The target was a bacterial 4-hydroxybenzoyl-CoA thioesterase.

Target sequence: MGKYFEYLHTVGFEETNLVGNVYYVNYLRWQGRCREMFLKLQAPEVLVDLQDDLKLFTLKVDCEFFAEITAFDELSIRMRLVDLTQTQIEFNFDYVRLDAGGGEALIARGRQRIACMRGPNTRTVPARVPEALARALEPYAP

Starting minibinder sequence: SVRKRLEAEVDPNGEIEMRAIKGDDVATLILEPDPDDEDMVIVTLDDDGDEITFEVPKEILEEKYDLLAEVFFDAFLNN

Backbone model:
């Protein structure tokens, strides 16, 4: 399996429903958070560009759920690069619950495809993946 | 066990479609700009063919979308 970027997440009470299960849409939010942390830690120049006219537009997301999780479960969310084109990026995500005894369980798996876009909100157009981002992604190439 | 999935796609025209799959059953949430009123969004909820459609102001939806999606898909995937 290829190199991955790890985002560690502790499930909060606000992420769970009345019976204690995580609201499924939170899995999609966690993909976004993982991407944000990757940019912050490994491609910070892209964050500056995002404050200008760069947009990382999410085209598709999905998640398949294998097991339920609840408040205070510890997750290792592992992002891997699946595809990198001139204008688009695809990641997959393994959601791994870390158990107290050192065990691990794969509780979900997701995917996300992103288009790089530029311009004002009313006239955005496809754009090349910024060089700083492509460079940061290079070690993650399959 | 029953296969559970959640998917979302964004159309270039600003339509957002989310789908939840539970075995053979499908629930869908669609958001689309109202072509006649730029401040309104048309919301469609479909649960296995039981469809409702309504409009909400864009600013209300931006504030409450997370709650709508959370409750709708949580109800479907857990029932």
């Amino acid at each position: 399996m290829g190199k991955y970027f790890e985002y560690l997440h502790t499930v909060g009470f606000e992420e769970t429903n009345l019976v204690g299960n995580v609201y499924y849409v939170n899995y999609l939010r966690w993909q976004g958070r993982c991407r944000e942390m990757f940019l912050k830690l490994q491609a910070p120049e892209v964050l500056v560009d995002l404050q200008d006219d760069l947009k990382l537009f999410t085209l598709k997301v999905d998640c398949e759920f294998f097991a339920e999780i609840t408040a205070f479960d510890e997750l290792s969310i592992r992002m891997r690069l699946v595809d990198l084109t001139q204008t688009q990026i695809e990641f997959n995500f393994d959601y791994v619950r870390l158990d107290a005894g050192g065990g691990e369980a794969l509780i979900a798996r997701g995917r996300q495809r992103i288009a790089c876009m530029r311009g004002p909100n009313t006239r955005t157009v496809p754009a090349r993946v910024p060089e700083a981002l492509a460079r940061a992604l290079e070690p993650y190439a399959p | 066990s029953v296969r559970k999935r959640l998917e979302a796609e964004v159309d270039p025209n600003g339509e957002i479609e989310m789908r939840a799959i539970k075995g053979d059953d499908v629930a869908t949430l669609i958001l689309e700009p109202d072509p006649d009123d730029e401040d309104m969004v048309i919301v469609t909820l479909d649960d296995d063919g039981d469809e409702i459609t309504f409009e909400v102001p864009k600013e209300i939806l931006e504030e409450k979308y997370d709650l709508l999606a959370e409750v709708f898909f949580d109800a479907f995937l857990n029932n």

All structures and binding outcomes described here were predicted by computation, and none was measured.

## Mutant 1: Leu6Tyr and Glu70Val

In the starting design, Leu6 on the binder's first strand lay against target Tyr24, Val25, Leu28 and Phe65, its backbone hydrogen-bonded to that of Cys63. Glu70 on the binder's helix touched target Tyr23 and Val25 and formed a salt bridge with Arg29.

With both substituted, predicted affinity fell sharply, and the starting sequence remained the working design. Tyr6 lost target Tyr24 and Val25, while Val70 kept its packing but could not form the salt bridge. Either loss may have contributed.

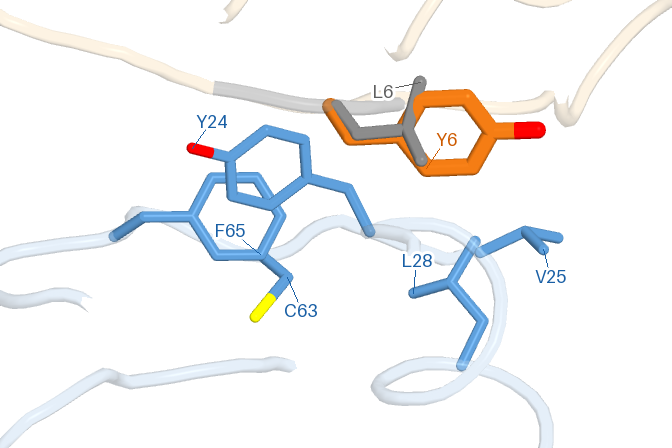
Leu6Tyr beside target Tyr24, Val25, Leu28 and Phe65, with the old side chain in gray, the new one in orange and target residues in blue. In every panel, a dashed line is a polar contact in that particular model; only those that persist from model to model count as bonds in the text.

## Mutant 2: Arg3Gly

This substitution removed a binder loop side chain that had rested on target Glu64 in a salt bridge. Predicted affinity was essentially unchanged, and Arg3 was retained. Gly3 made no lasting target contact, and binder Asp66 also lost its salt bridge to target Arg29, suggesting that neither charge pair was essential.

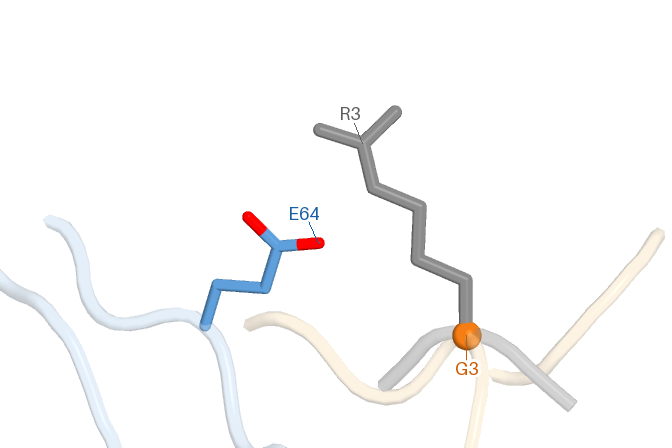
Arg3Gly beside target Glu64.

## Mutant 3: Ala8Tyr and Asn78Val

Binder Ala8 paired with target Val61 through the strand backbone, and Asn78 on the binder's helix hydrogen-bonded to target Tyr24. Predicted affinity fell when both were replaced, so neither change was kept. Tyr8 preserved the pairing and added packing against target Val61, whereas Val78 only grazed target Asn17 and Tyr24. The added bulk on the strand or the lost hydrogen bond could have been responsible.

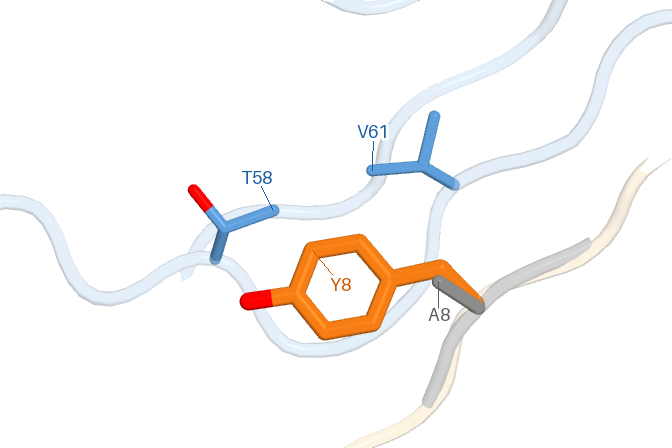
Ala8Tyr with target Thr58 and Val61.

## Mutant 4: Leu6Trp

Binder Leu6, seated among target Tyr24, Val25, Leu28 and Phe65, was next replaced alone. The mutant fell in predicted affinity and was set aside. Trp6 hydrogen-bonded to the backbone of target Tyr24 and spread onto Val61, Asp62 and Cys63, but no longer packed against Tyr24 or Val25. Tyrosine had lost the same packing, which suggested that branched leucine fitted this hydrophobic patch better than a broad, rigid ring.

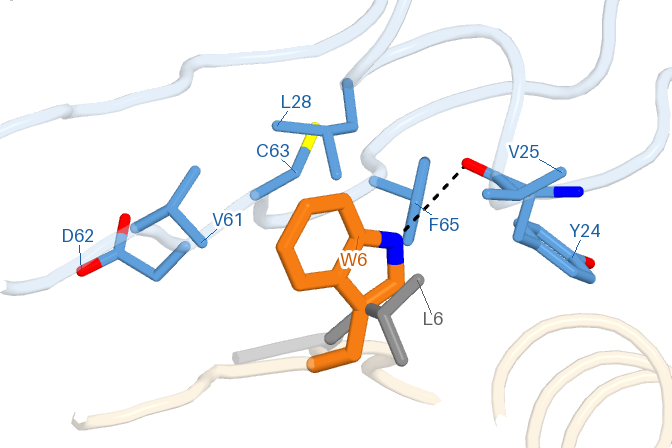
Leu6Trp among target Tyr24, Val25, Leu28, Val61, Asp62, Cys63 and Phe65.

## Mutant 5: Leu77Phe

Leu77 on the binder's helix leaned against target Tyr24. With phenylalanine in its place, predicted affinity rose, and this mutant became the working design. Phe77 met the same tyrosine and gained no new partner, while binder Arg3 stopped packing against target Glu64. An aromatic ring probably offered the tyrosine a broader, better-matched surface than leucine had.

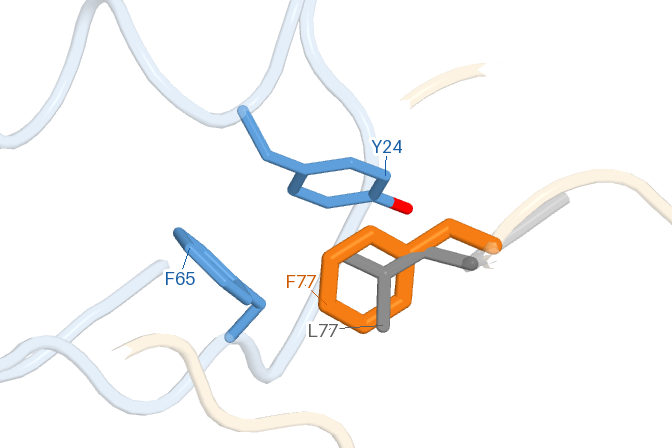
Leu77Phe with target Tyr24 and Phe65.

## Mutant 6: Arg5Phe and Glu70Gln

Arg5 on the binder's strand formed a salt bridge with target Asp62 but also lay near the positive charge of target Arg111. Binder Glu70 now only packed against target Tyr23 and Val25.

The pair brought a rise in predicted affinity, and both substitutions were carried forward. Phe5 lay across target Asp62, Cys63 and Glu64, Gln70 added a hydrogen bond to target Arg29, and binder Glu7 gained a salt bridge to target Lys60. Broader strand packing and relief of charge repulsion were plausible causes, although the glutamine's share could not be separated.

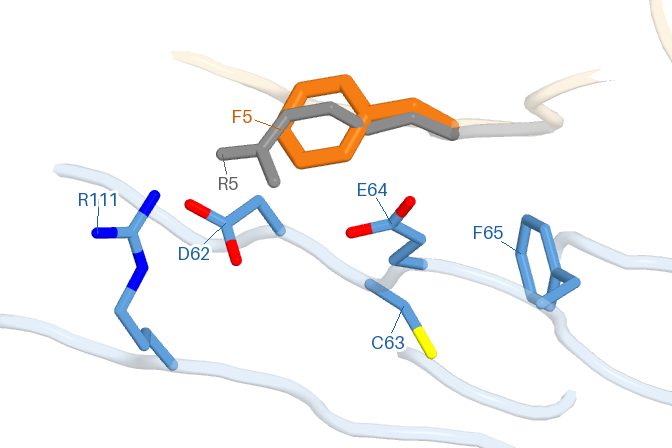
Arg5Phe with target Asp62, Cys63, Glu64 and Arg111.

## Mutant 7: Glu63Lys

This substitution reversed the charge of Glu63, a binder helix residue with no persistent target contact. Predicted affinity held about level, and the glutamate stayed. Lys63 found no steady partner either, so the position was probably too remote for its charge to matter.

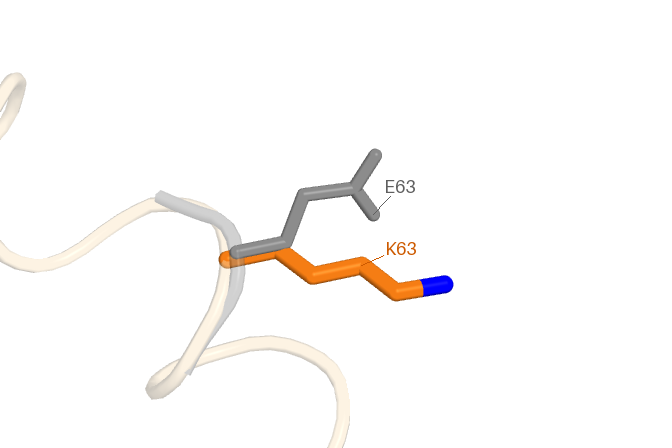
Glu63Lys, with no target residue near enough to be drawn.

## Mutant 8: Leu6Lys and Glu9Arg

Positive side chains replaced binder Leu6, which occupied the patch around target Val25 and Leu28, and Glu9, which only brushed target Leu59 and Lys60. Predicted affinity fell steeply, leaving the working design unchanged. The mutant could not be placed on the target with confidence, so its contacts were unknown. Burying lysine among hydrophobic residues would be expected to be costly, though Arg9 may also have played a part.

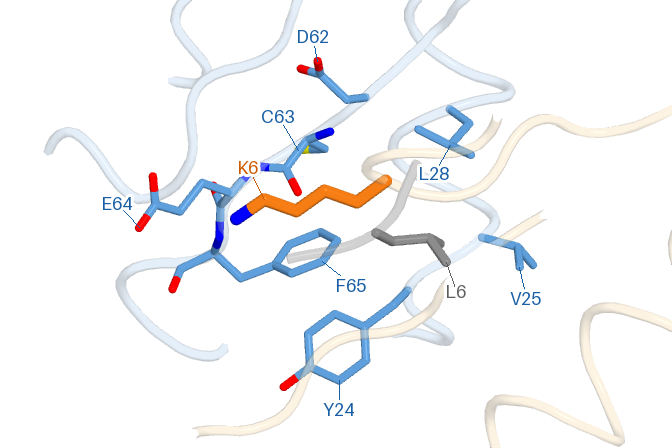
Leu6Lys laid onto the earlier design's pose, near target Tyr24, Val25, Leu28 and Phe65.

## Mutant 9: Leu6Ser and Ala8Tyr

Binder Leu6 and Ala8 paired with the backbones of target Cys63 and Val61, respectively, and the leucine also filled the hydrophobic patch. Their replacement produced a large fall in predicted affinity and was not adopted. The binder took a different pose, with Ser6 barely reaching target Gly32 and Glu36, and Tyr8 against target Leu28 and Arg29. Losing a nonpolar anchor while adding bulk nearby probably disfavored the original strand pairing.

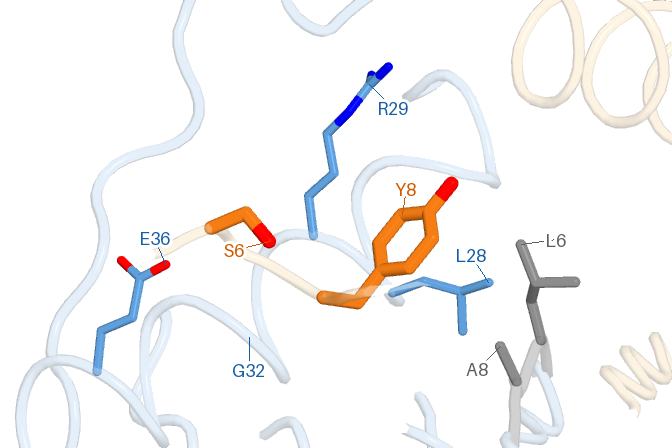
Leu6Ser and Ala8Tyr with target Leu28, Arg29, Gly32 and Glu36, the old binder laid onto the new pose.

## Mutant 10: Lys4Leu and Glu9Trp

Lys4 on the binder's strand hydrogen-bonded to target Tyr24, formed a salt bridge with Glu68, and met Phe65 through both packing and backbone pairing. Binder Glu9 made only glancing contact with target Leu59 and Lys60.

Predicted affinity fell far below that of the working design, and the mutant was dropped. No reliable pose emerged. Leucine cannot reproduce the polar interactions of lysine's amino group, which offered a likely explanation, but an effect of the bulky Trp9 could not be excluded.

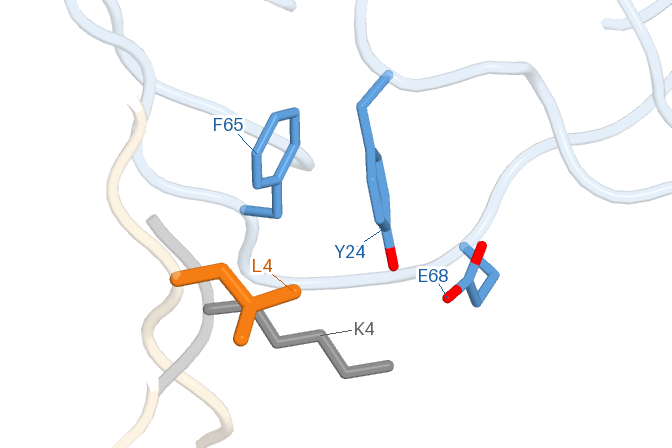
Lys4Leu with target Tyr24, Phe65 and Glu68.

## Mutant 11: Phe5Tyr and Tyr65Phe

A hydroxyl was added to binder Phe5, which covered target Asp62, Cys63 and Glu64, and removed from Tyr65 on the binder's helix, which had no steady target contact. Predicted affinity rose, and both changes entered the working design.

Tyr5 kept the packing and hydrogen-bonded to target Asp62, although binder Gln70 lost its bond to target Arg29. The binder's new Phe65 remained out of contact. The added hydrogen bond was the likelier cause, but position 65 might have acted through the binder's own fold.

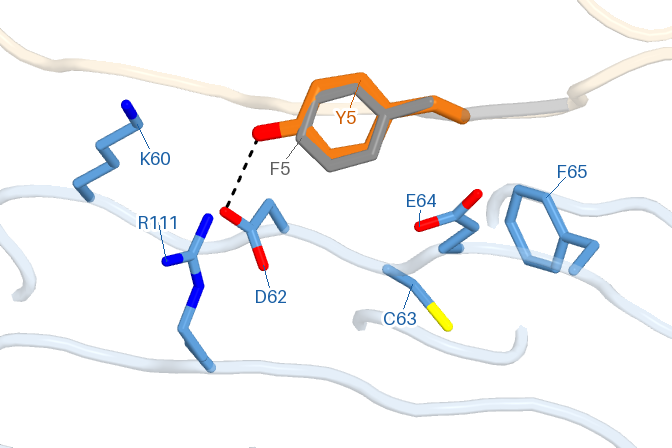
Phe5Tyr with target Asp62, Cys63, Glu64 and Arg111.

## Mutant 12: Arg3Asn and Tyr5His

Binder Arg3 formed a salt bridge with target Glu64, while Tyr5 lay along the target strand, bonded to Asp62. Substituting both led to a fall in predicted affinity, and neither change was retained. Asn3 scarcely reached target Glu64, and His5 touched only Asp62, without the hydrogen bond. Target Lys60 also switched its salt bridge from binder Glu7 to Glu9. Since Arg3 had earlier been dispensable, the smaller ring at position 5 was the more probable cause.

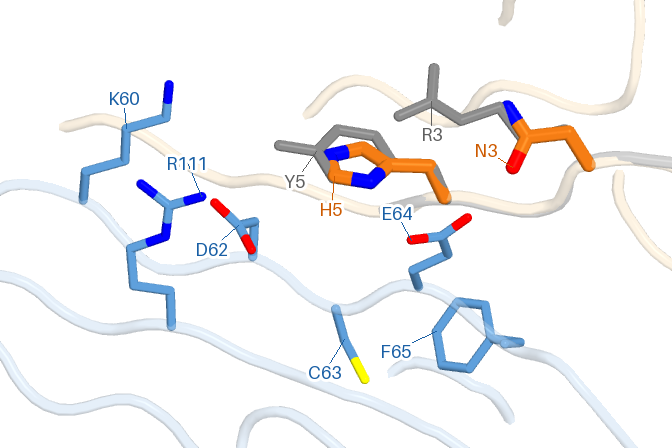
Tyr5His and Arg3Asn with target Lys60, Asp62, Cys63 and Glu64.

## Mutant 13: Asp74Asn and Phe77Met

On the binder's helix, Asp74 hydrogen-bonded to target Asn17 and rested against Asn17 and Tyr23, while Phe77 met target Tyr24. Predicted affinity fell sharply for the double mutant, which was discarded. Asn74 retained only target Tyr23, and Met77 touched target Tyr24 and Phe65. The lost hydrogen bond and the exchange of a ring for a flexible chain may both have mattered.

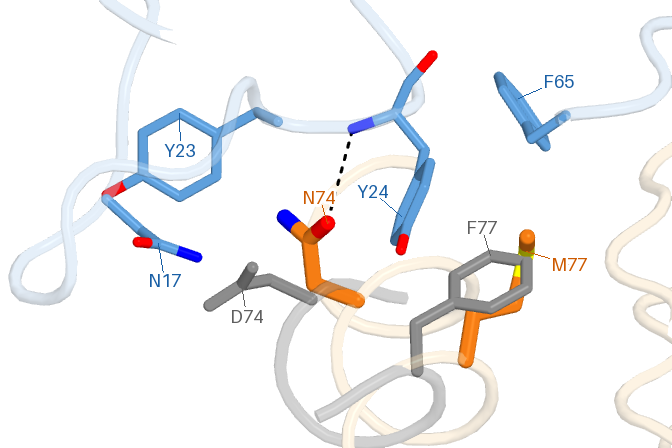
Asp74Asn and Phe77Met with target Asn17, Tyr23, Tyr24 and Phe65.

## Mutant 14: Asn78Ser

Serine replaced binder Asn78, which by this stage only skimmed target loop residues Asn17 and Asn21. There was no appreciable change in predicted affinity, and the asparagine stayed. Ser78 made only faint contact with target Asn17, consistent with a peripheral role for this end of the helix.

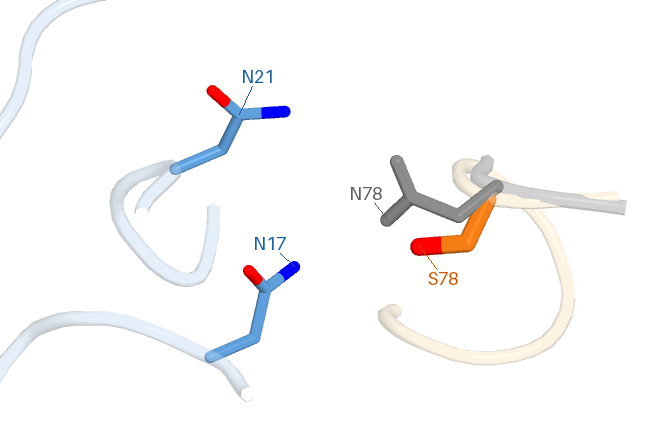
Asn78Ser near target Asn17 and Asn21.

## Mutant 15: Tyr5Phe and Glu7Tyr

Binder Tyr5, hydrogen-bonded to target Asp62, reverted to phenylalanine. Tyrosine replaced binder Glu7, which formed a salt bridge with target Lys60 while lying against the like-charged Asp62.

Predicted affinity fell, and the working design stood. Phe5 kept its packing without the hydrogen bond, Tyr7 touched only target Asp62, and binder Leu6 lost target Tyr24 and Val25. Together these losses apparently outweighed any relief of repulsion and a restored bond between binder Gln70 and target Arg29.

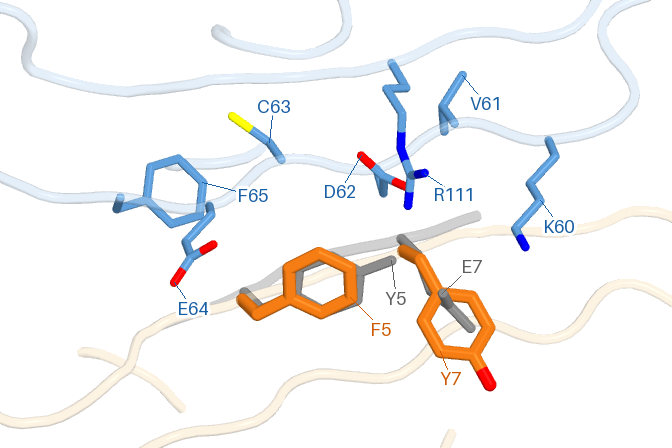
Tyr5Phe and Glu7Tyr with target Lys60, Asp62, Cys63 and Glu64.

## Mutant 16: Val10Phe

Val10 on the binder's strand sat against target Phe57 and paired with the backbone of Leu59. When it was enlarged to phenylalanine, predicted affinity fell steeply, so valine was kept. The binder adopted another pose, in which Phe10 touched target Thr58 and both original interactions were gone. The ring was probably too large for the site, and valine's preference for strand conformations may also have counted.

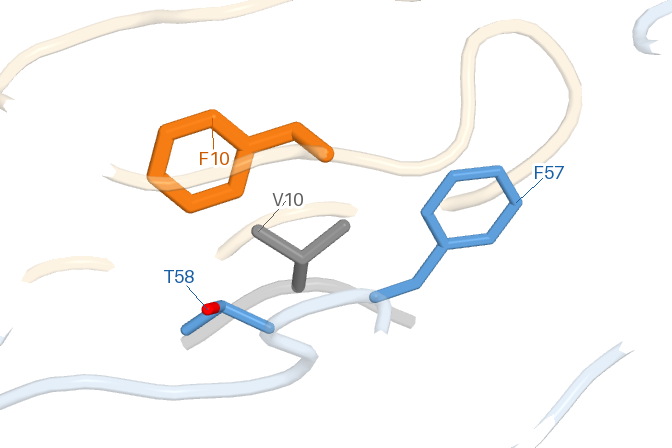
Val10Phe with target Phe57 and Thr58, the old binder laid onto the new pose.

## Mutant 17: Ala8Tyr

Binder Ala8, the backbone partner of target Val61, was now changed to tyrosine alone. The fall in predicted affinity was large, and alanine remained. In an altered pose, Tyr8 lay against target Val25 and Arg29 and hydrogen-bonded to the latter. Every mutant carrying this tyrosine had lost predicted affinity, suggesting that the paired strand accommodated it poorly. The contacts did not explain why mutant 3 had kept the pairing and suffered less.

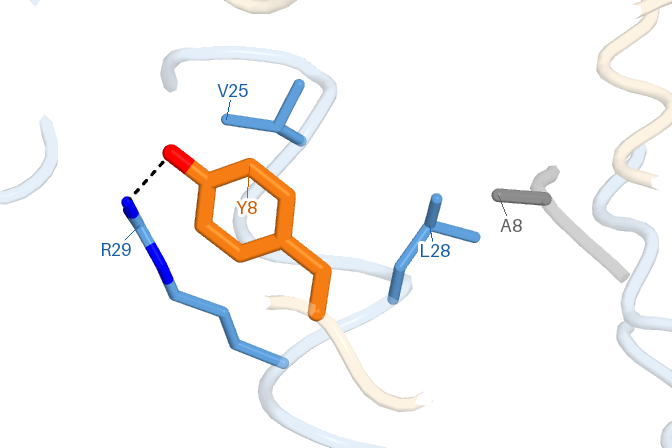
Ala8Tyr with target Val25, Leu28 and Arg29, the old binder laid onto the new pose.

## Mutant 18: Asp74Leu

Binder Asp74, which touched target Tyr23 and hydrogen-bonded to Asn17, was exchanged for a nonpolar residue of similar shape. Predicted affinity fell, and the aspartate was retained. Leu74 packed against target Asn17, Tyr23 and Tyr24 but could not form the hydrogen bond. Asparagine had lost that bond too, so the carboxylate seemed to supply an interaction that extra packing did not replace.

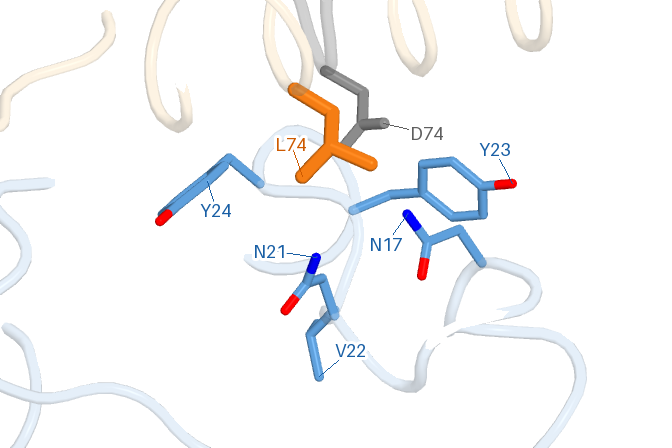
Asp74Leu with target Asn17, Tyr23 and Tyr24.

## The resulting design

The best design overall was mutant 11, whose predicted affinity had risen far above that of the start. It carried Arg5Tyr, Tyr65Phe, Glu70Gln and Leu77Phe, and its interface was modelled with confidence.

Final sequence: SVRKYLEAEVDPNGEIEMRAIKGDDVATLILEPDPDDEDMVIVTLDDDGDEITFEVPKEILEEKFDLLAQVFFDAFFNN

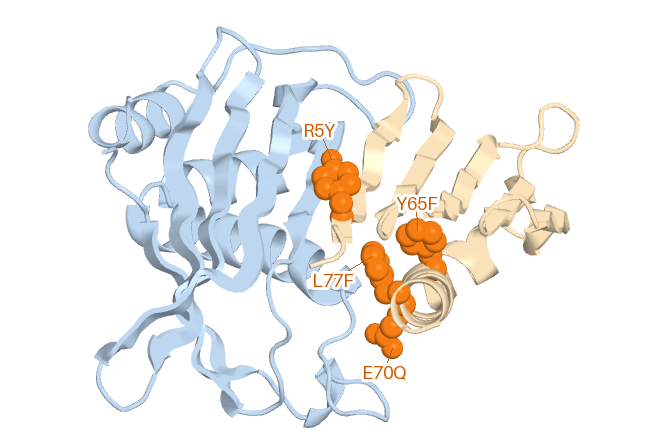
The whole final complex, with the target in pale blue, the binder in pale orange and side chains that differ from the start as orange spheres.

The predictions favored a binder strand whose positions 4, 6, 8 and 10 paired with the backbones of target Phe65, Cys63, Val61 and Leu59. On the binder, they preferred leucine at 6, a small alanine at 8 and a compact valine at 10, and a large aromatic residue at any of these lowered predicted affinity. Paired substitutions gave less direct support for lysine at 4 reaching target Tyr24 and Glu68, tyrosine at 5 bonding to target Asp62, and glutamate at 7 facing target Lys60. They also argued against a charged or small polar residue at 6.

On the binder's helix, the predictions favored an aromatic ring at 77 against target Tyr24 and an aspartate at 74 bonded to target Asn17. Glutamine at 70 was compatible but never tested alone, and binder positions 3, 63 and 78 tolerated the single substitutions tried. The changes to avoid were chiefly those that disturbed the strand pairing or traded a well-placed polar interaction for hydrophobic bulk.